User: The target is a fibronectin type-III domain of human neural cell adhesion molecule L1: AIPELEGIEILNSSAVLVKWRPVDLAQVKGHLRGYNVTYWREGSQRKHSKRHIHKDHVVVPANTTSVILSGLRPYSSYHLEVQAFNGRGSGPASEFTFSTPEG

The starting nanobody, numbered sequentially, is: QVQLVETGGGSVQAGDSLTLSCAASERISSLKYIGWYRQVPGKEREPVAALEISTGDTNYADSVEGRFTISRDNAKNTMYLRMSSLKPEDTAVYYCAALRDVNPYVSRWYWGQGTQVTVSS

Backbone model:
């Protein structure tokens, strides 16, 4: 089950509020444990796929369907994934790109 | 919600040509980007070809430039990847992808289920 995004609100140049719909529990195999929110800054670096991209992660419990991501760089593009997880691992992700305004 | 369905995958010999199609549930002219990605098991998806809708600009991975061509047919709501001079290294699951603006700061990615392309030597 995919946690469908309700919205991404730009709070300021360094913070956003991410909201999603809870997954349908009938579609979750096993016990829903929570949600993984993964994000990283998209670079304009070409090639050199060996370069390790630092991804930031936030885990929230099953009864939580929003999170504020802070400490973001202004005027930057980010990739965002939201996934439900259980004891077996993470489900499919909602994937987004968002941009922060200038500071 | 954009639904994307790939067709045209299969097994071919090195040097052959193959064209993949991707039907979209929304007008392609209303999207920001359309593109093709591929994935070999155990590796991350990698970009193959992309088309920016507003400008018509195309971009290709170095490994496929000169051999692959992305195109679209707005009337059929379909994008294509024409692949020529195929190599065993092109073996992968190919995904069509679309990026749609949600607002000026946020865009959402949509993906098809993928179609297998296998190139034998």

Reply: All structures and binding outcomes here are computer predictions, not measurements.

User: What does R108->H do in the binder's CDR3?

Reply: It is predicted to be deleterious. R108 forms a salt bridge with target E4 and rests against target F96. The candidate has no reliable pose, but a shorter, mostly uncharged histidine probably cannot keep that bridge.

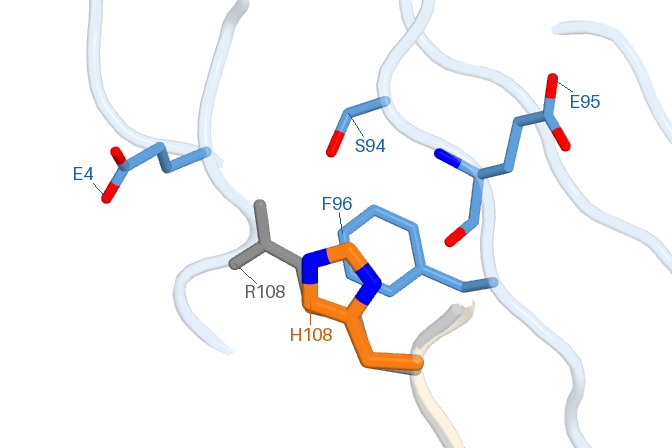
R108->H near target E4 and F96, with the old side chain gray, the new one orange and target residues blue. Here and below, any dashes link polar atoms that lie close in one sampled model; some don't hold up in repeat predictions, and the text doesn't count them.

User: What about Y105->F with V106->S, also in CDR3?

Reply: This pair is predicted to be deleterious. Y105 touches target I10, S99 and P101 and shares a backbone hydrogen bond with S99, while V106 touches target I8. The new contacts are uncertain, and neither swap can be singled out.

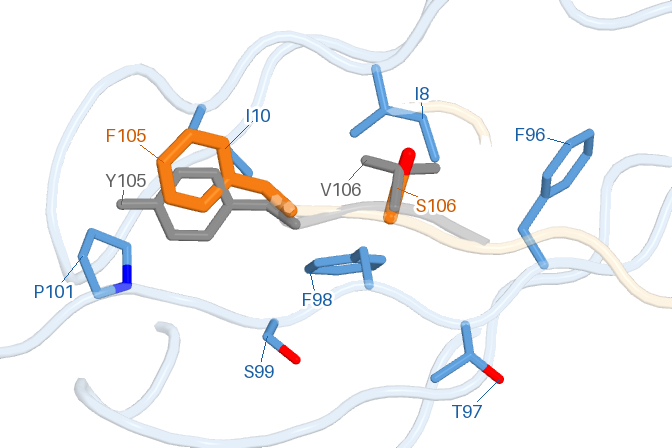
Y105->F and V106->S overlaid on the template's pose, near target I8, I10 and S99.

User: And Y105->W with R108->D?

Reply: The prediction is deleterious again, with no trustworthy placement. Aspartate puts a negative charge where arginine pairs with target E4, so repulsion is plausible, though the bulky tryptophan may also contribute.

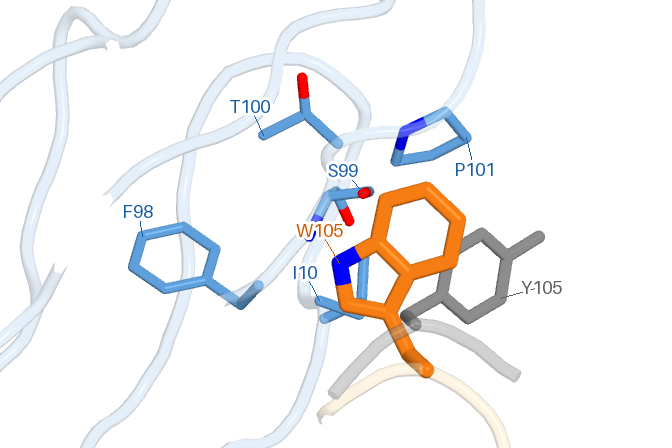
Y105->W overlaid on the template's pose, near target I10, S99 and P101.

User: How does W109->F fare in CDR3?

Reply: It is predicted to be deleterious. W109 lies against target E95 and F96, pairs backbones with E95 and hydrogen-bonds to target T97. The new pose is unresolved, but phenylalanine's smaller ring and lack of a hydrogen-bond donor could both matter.

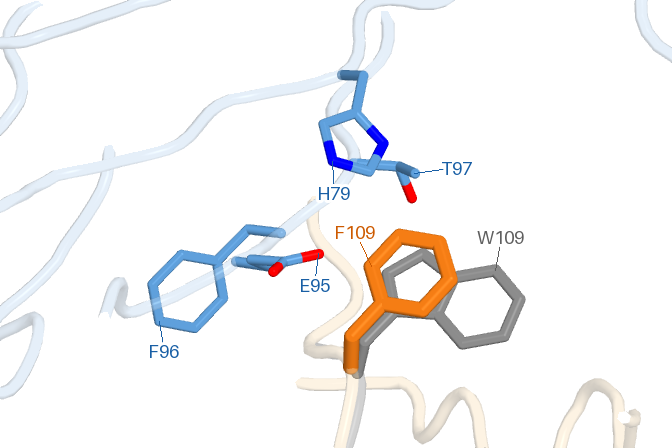
W109->F beside target E95, F96 and T97.

User: What happens with V106->F?

Reply: A deleterious effect is predicted. Valine contacts target I8, whereas phenylalanine cannot be placed with confidence, so the contacts leave the cause open.

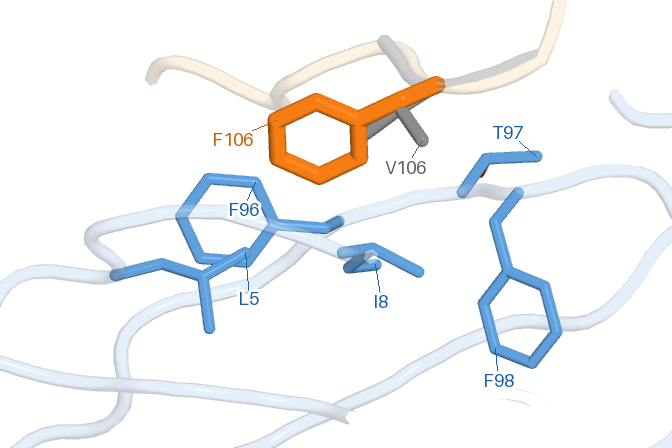
V106->F near target L5, I8 and F96.

User: And V106->Y with S107->A?

Reply: This candidate is predicted to be beneficial and becomes the template. Where valine reaches only target I8, Y106 spreads across target L5, G7, I8, F96 and F98. A107 keeps serine's backbone hydrogen bond to target T97. Elsewhere, binder E44 gains a salt bridge with target K55, and binder W109 meets target H79. Covering the largely hydrophobic patch plausibly helps, but the swaps arrive together, so neither gets sole credit.

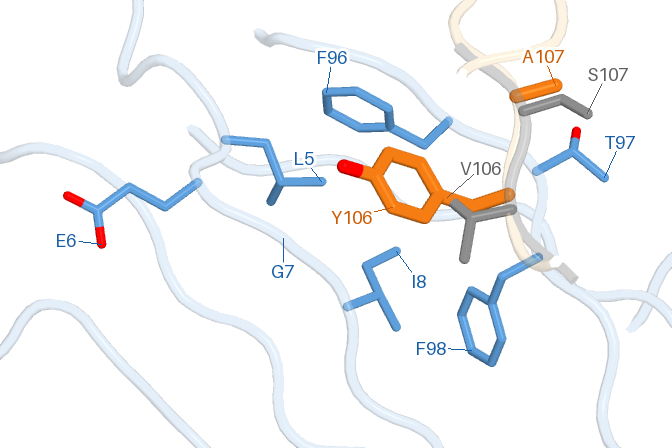
V106->Y and S107->A near target L5, I8, F96, T97 and F98.

User: What about L99->F with Y106->I, both in CDR3?

Reply: Together they are predicted to be strongly deleterious. Binder L99 only grazes target T97, while Y106 covers the hydrophobic patch. No dependable pose emerges; isoleucine may cover too little, or phenylalanine may crowd the interface.

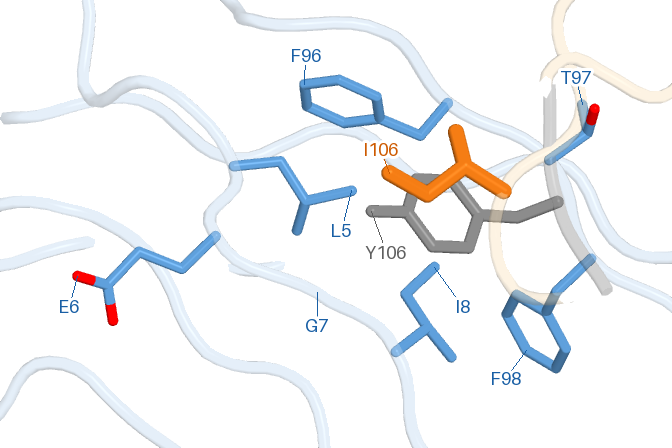
Y106->I near target L5, I8, F96 and F98.

User: What does Y33->R do in CDR1?

Reply: It is predicted to be beneficial and joins the template. Y33 has no consistent target contact, and R33 just brushes target E42. Opposite charges may help, although so faint a contact hardly explains the gain.

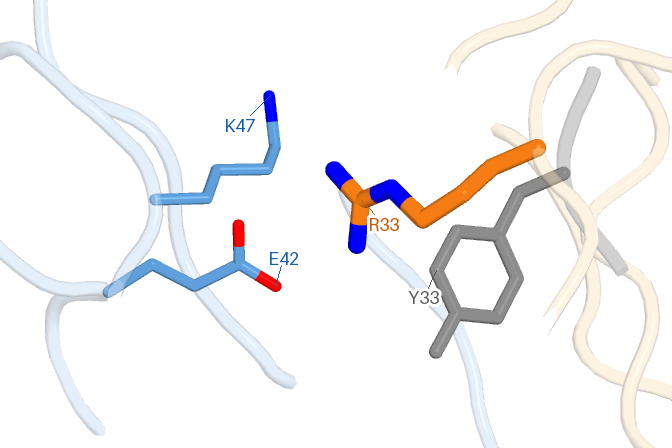
Y33->R near target E42 and K47.

User: Back in CDR3, how about Y105->V?

Reply: The prediction is beneficial, so valine is carried forward. In the current template Y105 rests only on target I10, whereas V105 touches both I8 and I10. A compact, branched side chain seems to fit these aliphatic neighbours better.

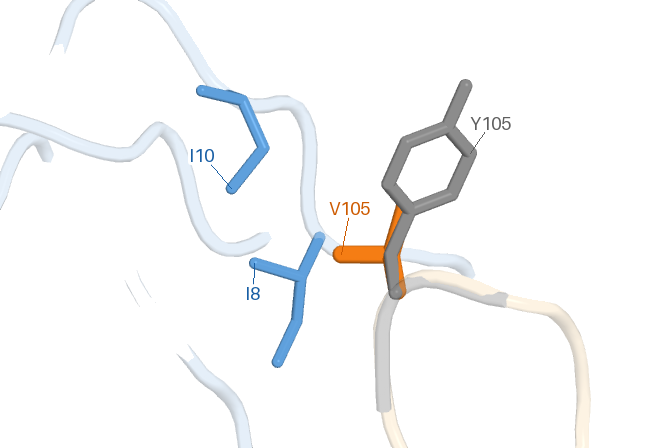
Y105->V beside target I8 and I10.

User: And R108->S?

Reply: This swap is predicted to be strongly deleterious. The candidate's pose is uncertain, but small, neutral serine presumably replaces neither arginine's salt bridge to target E4 nor its contact with target F96.

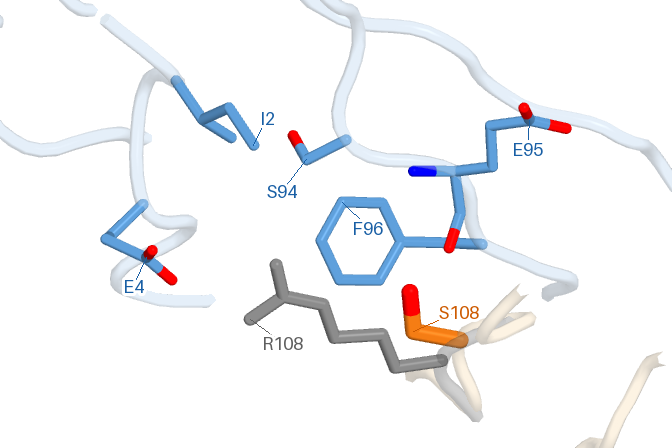
R108->S overlaid on the template's pose, near target E4 and F96.

User: What comes of A107->E?

Reply: A strongly deleterious effect is predicted. Glutamate keeps the backbone hydrogen bond to target T97 and adds another hydrogen bond to it, but binder W109 loses contact with target H79. The larger, charged side chain may disturb nearby packing by more than the extra bond repays.

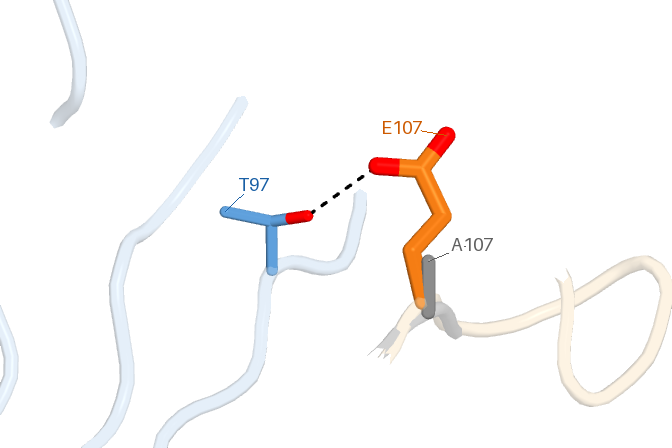
A107->E beside target T97.

User: How does Y106->F compare with the template?

Reply: It is predicted to be deleterious. Both rings touch target L5, G7, I8, F96 and F98, so the contacts do not explain the difference. Tyrosine's hydroxyl appears to matter, though its role is unclear.

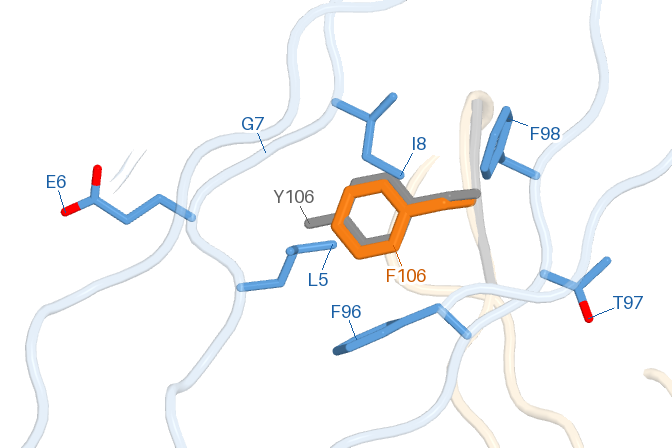
Y106->F among target L5, G7, I8, F96 and F98.

User: What about V105->P?

Reply: Proline is predicted to be strongly deleterious. Valine's contacts with target I8 and I10 give way to an unresolved pose. Proline restricts the backbone and lacks an amide hydrogen, which could distort CDR3 near where it pairs with the target strand.

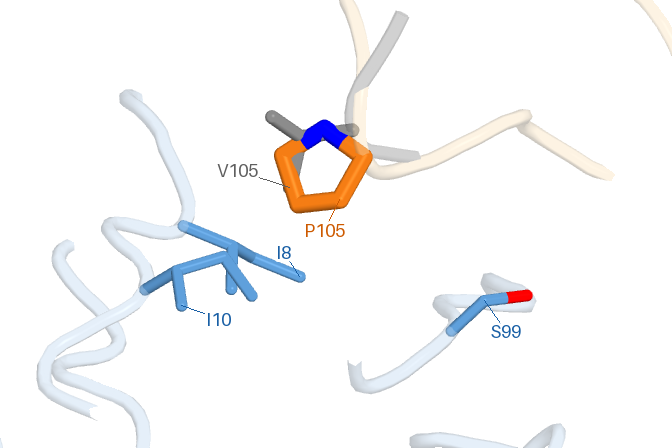
V105->P near target I8, I10 and S99.

User: And R108->V?

Reply: The prediction is strongly deleterious. Valine still lies against target F96, but the salt bridge to target E4 is gone. Together with the histidine and serine candidates, this suggests that arginine's charge and reach matter beyond packing alone.

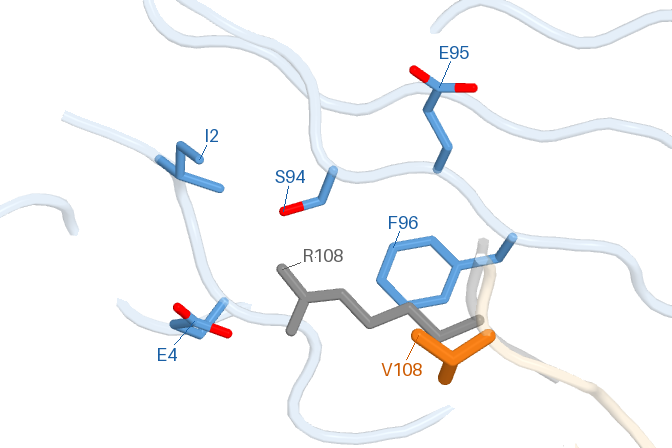
R108->V beside target E4 and F96.

User: What if V105->L comes with R108->Y?

Reply: That combination is predicted to be strongly deleterious, and it has no reliable placement. Tyrosine cannot form arginine's salt bridge with target E4, and leucine may fit target I8 and I10 less well than valine. Their effects cannot be separated.

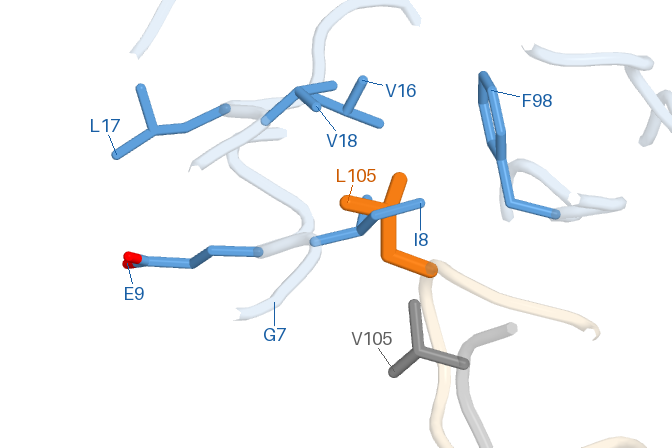
V105->L overlaid on the template's pose, near target I8, V16 and F98.

User: How about Y106->Q with A107->L?

Reply: A strongly deleterious result is predicted. The new contacts are unclear, but glutamine removes the ring from the target's hydrophobic patch, and leucine adds bulk where alanine pairs with target T97. Either could be responsible.

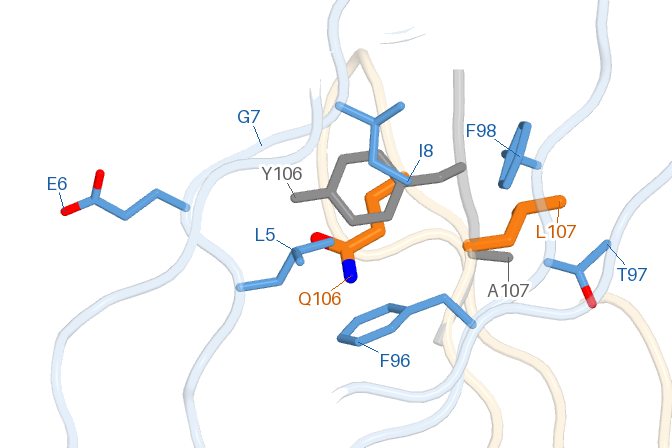
Y106->Q and A107->L overlaid on the template's pose, near target I8, F96, T97 and F98.

User: And V105->F with Y106->F?

Reply: This candidate is predicted to be strongly deleterious. No convincing pose shows whether the contacts with target I8, I10 and the adjoining patch survive. Since Y106->F alone costs less, the bulky ring at binder position 105 probably adds to the loss.

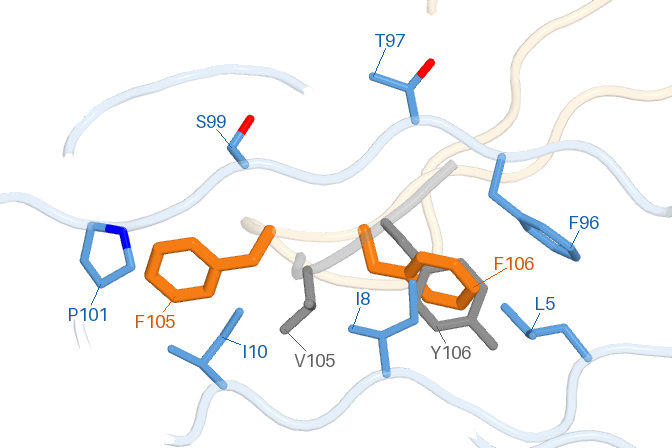
V105->F and Y106->F near target L5, I8, I10 and F96.

User: Which design is best overall?

Reply: It carries Y33->R, Y105->V, V106->Y and S107->A, and is predicted to bind far better than the start, with moderate confidence in its modelled interface. Its sequence is: QVQLVETGGGSVQAGDSLTLSCAASERISSLKRIGWYRQVPGKEREPVAALEISTGDTNYADSVEGRFTISRDNAKNTMYLRMSSLKPEDTAVYYCAALRDVNPVYARWYWGQGTQVTVSS

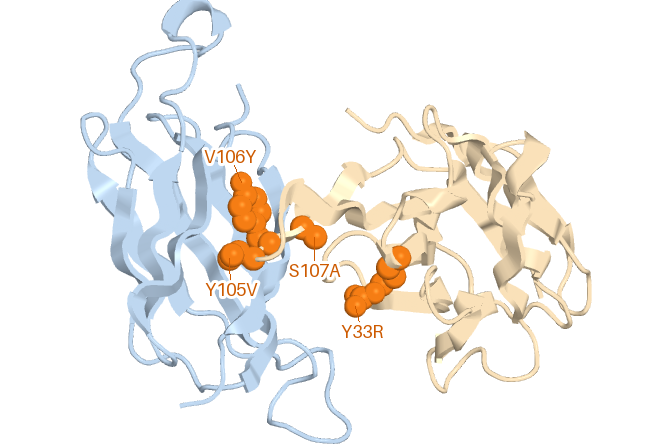
The final complex, with the target pale blue, the binder pale orange and side chains that differ from the start as orange spheres.

User: What does this target want from a binder?

Reply: The predictions favor an interface carried by binder positions 105 to 109, with the backbones of A107 and W109 pairing with target T97 and E95. They favor compact valine at 105 against target I8 and I10, and tyrosine at 106 over target L5, G7, I8, F96 and F98. Position 107 does best with a small side chain, 108 with arginine reaching target E4, and 109 with tryptophan against target H79, E95 and F96.

Around that core, binder framework residues E44 and R45 form modelled salt bridges with target K55 and E95, and binder W111 also contacts E95, though no swap tests them. Arginine is favored over tyrosine at binder position 33.

The predictions argue against proline or a large ring at 105, replacing tyrosine at 106, glutamate and possibly other bulky residues at 107, losing arginine at 108, and shrinking the ring at 109.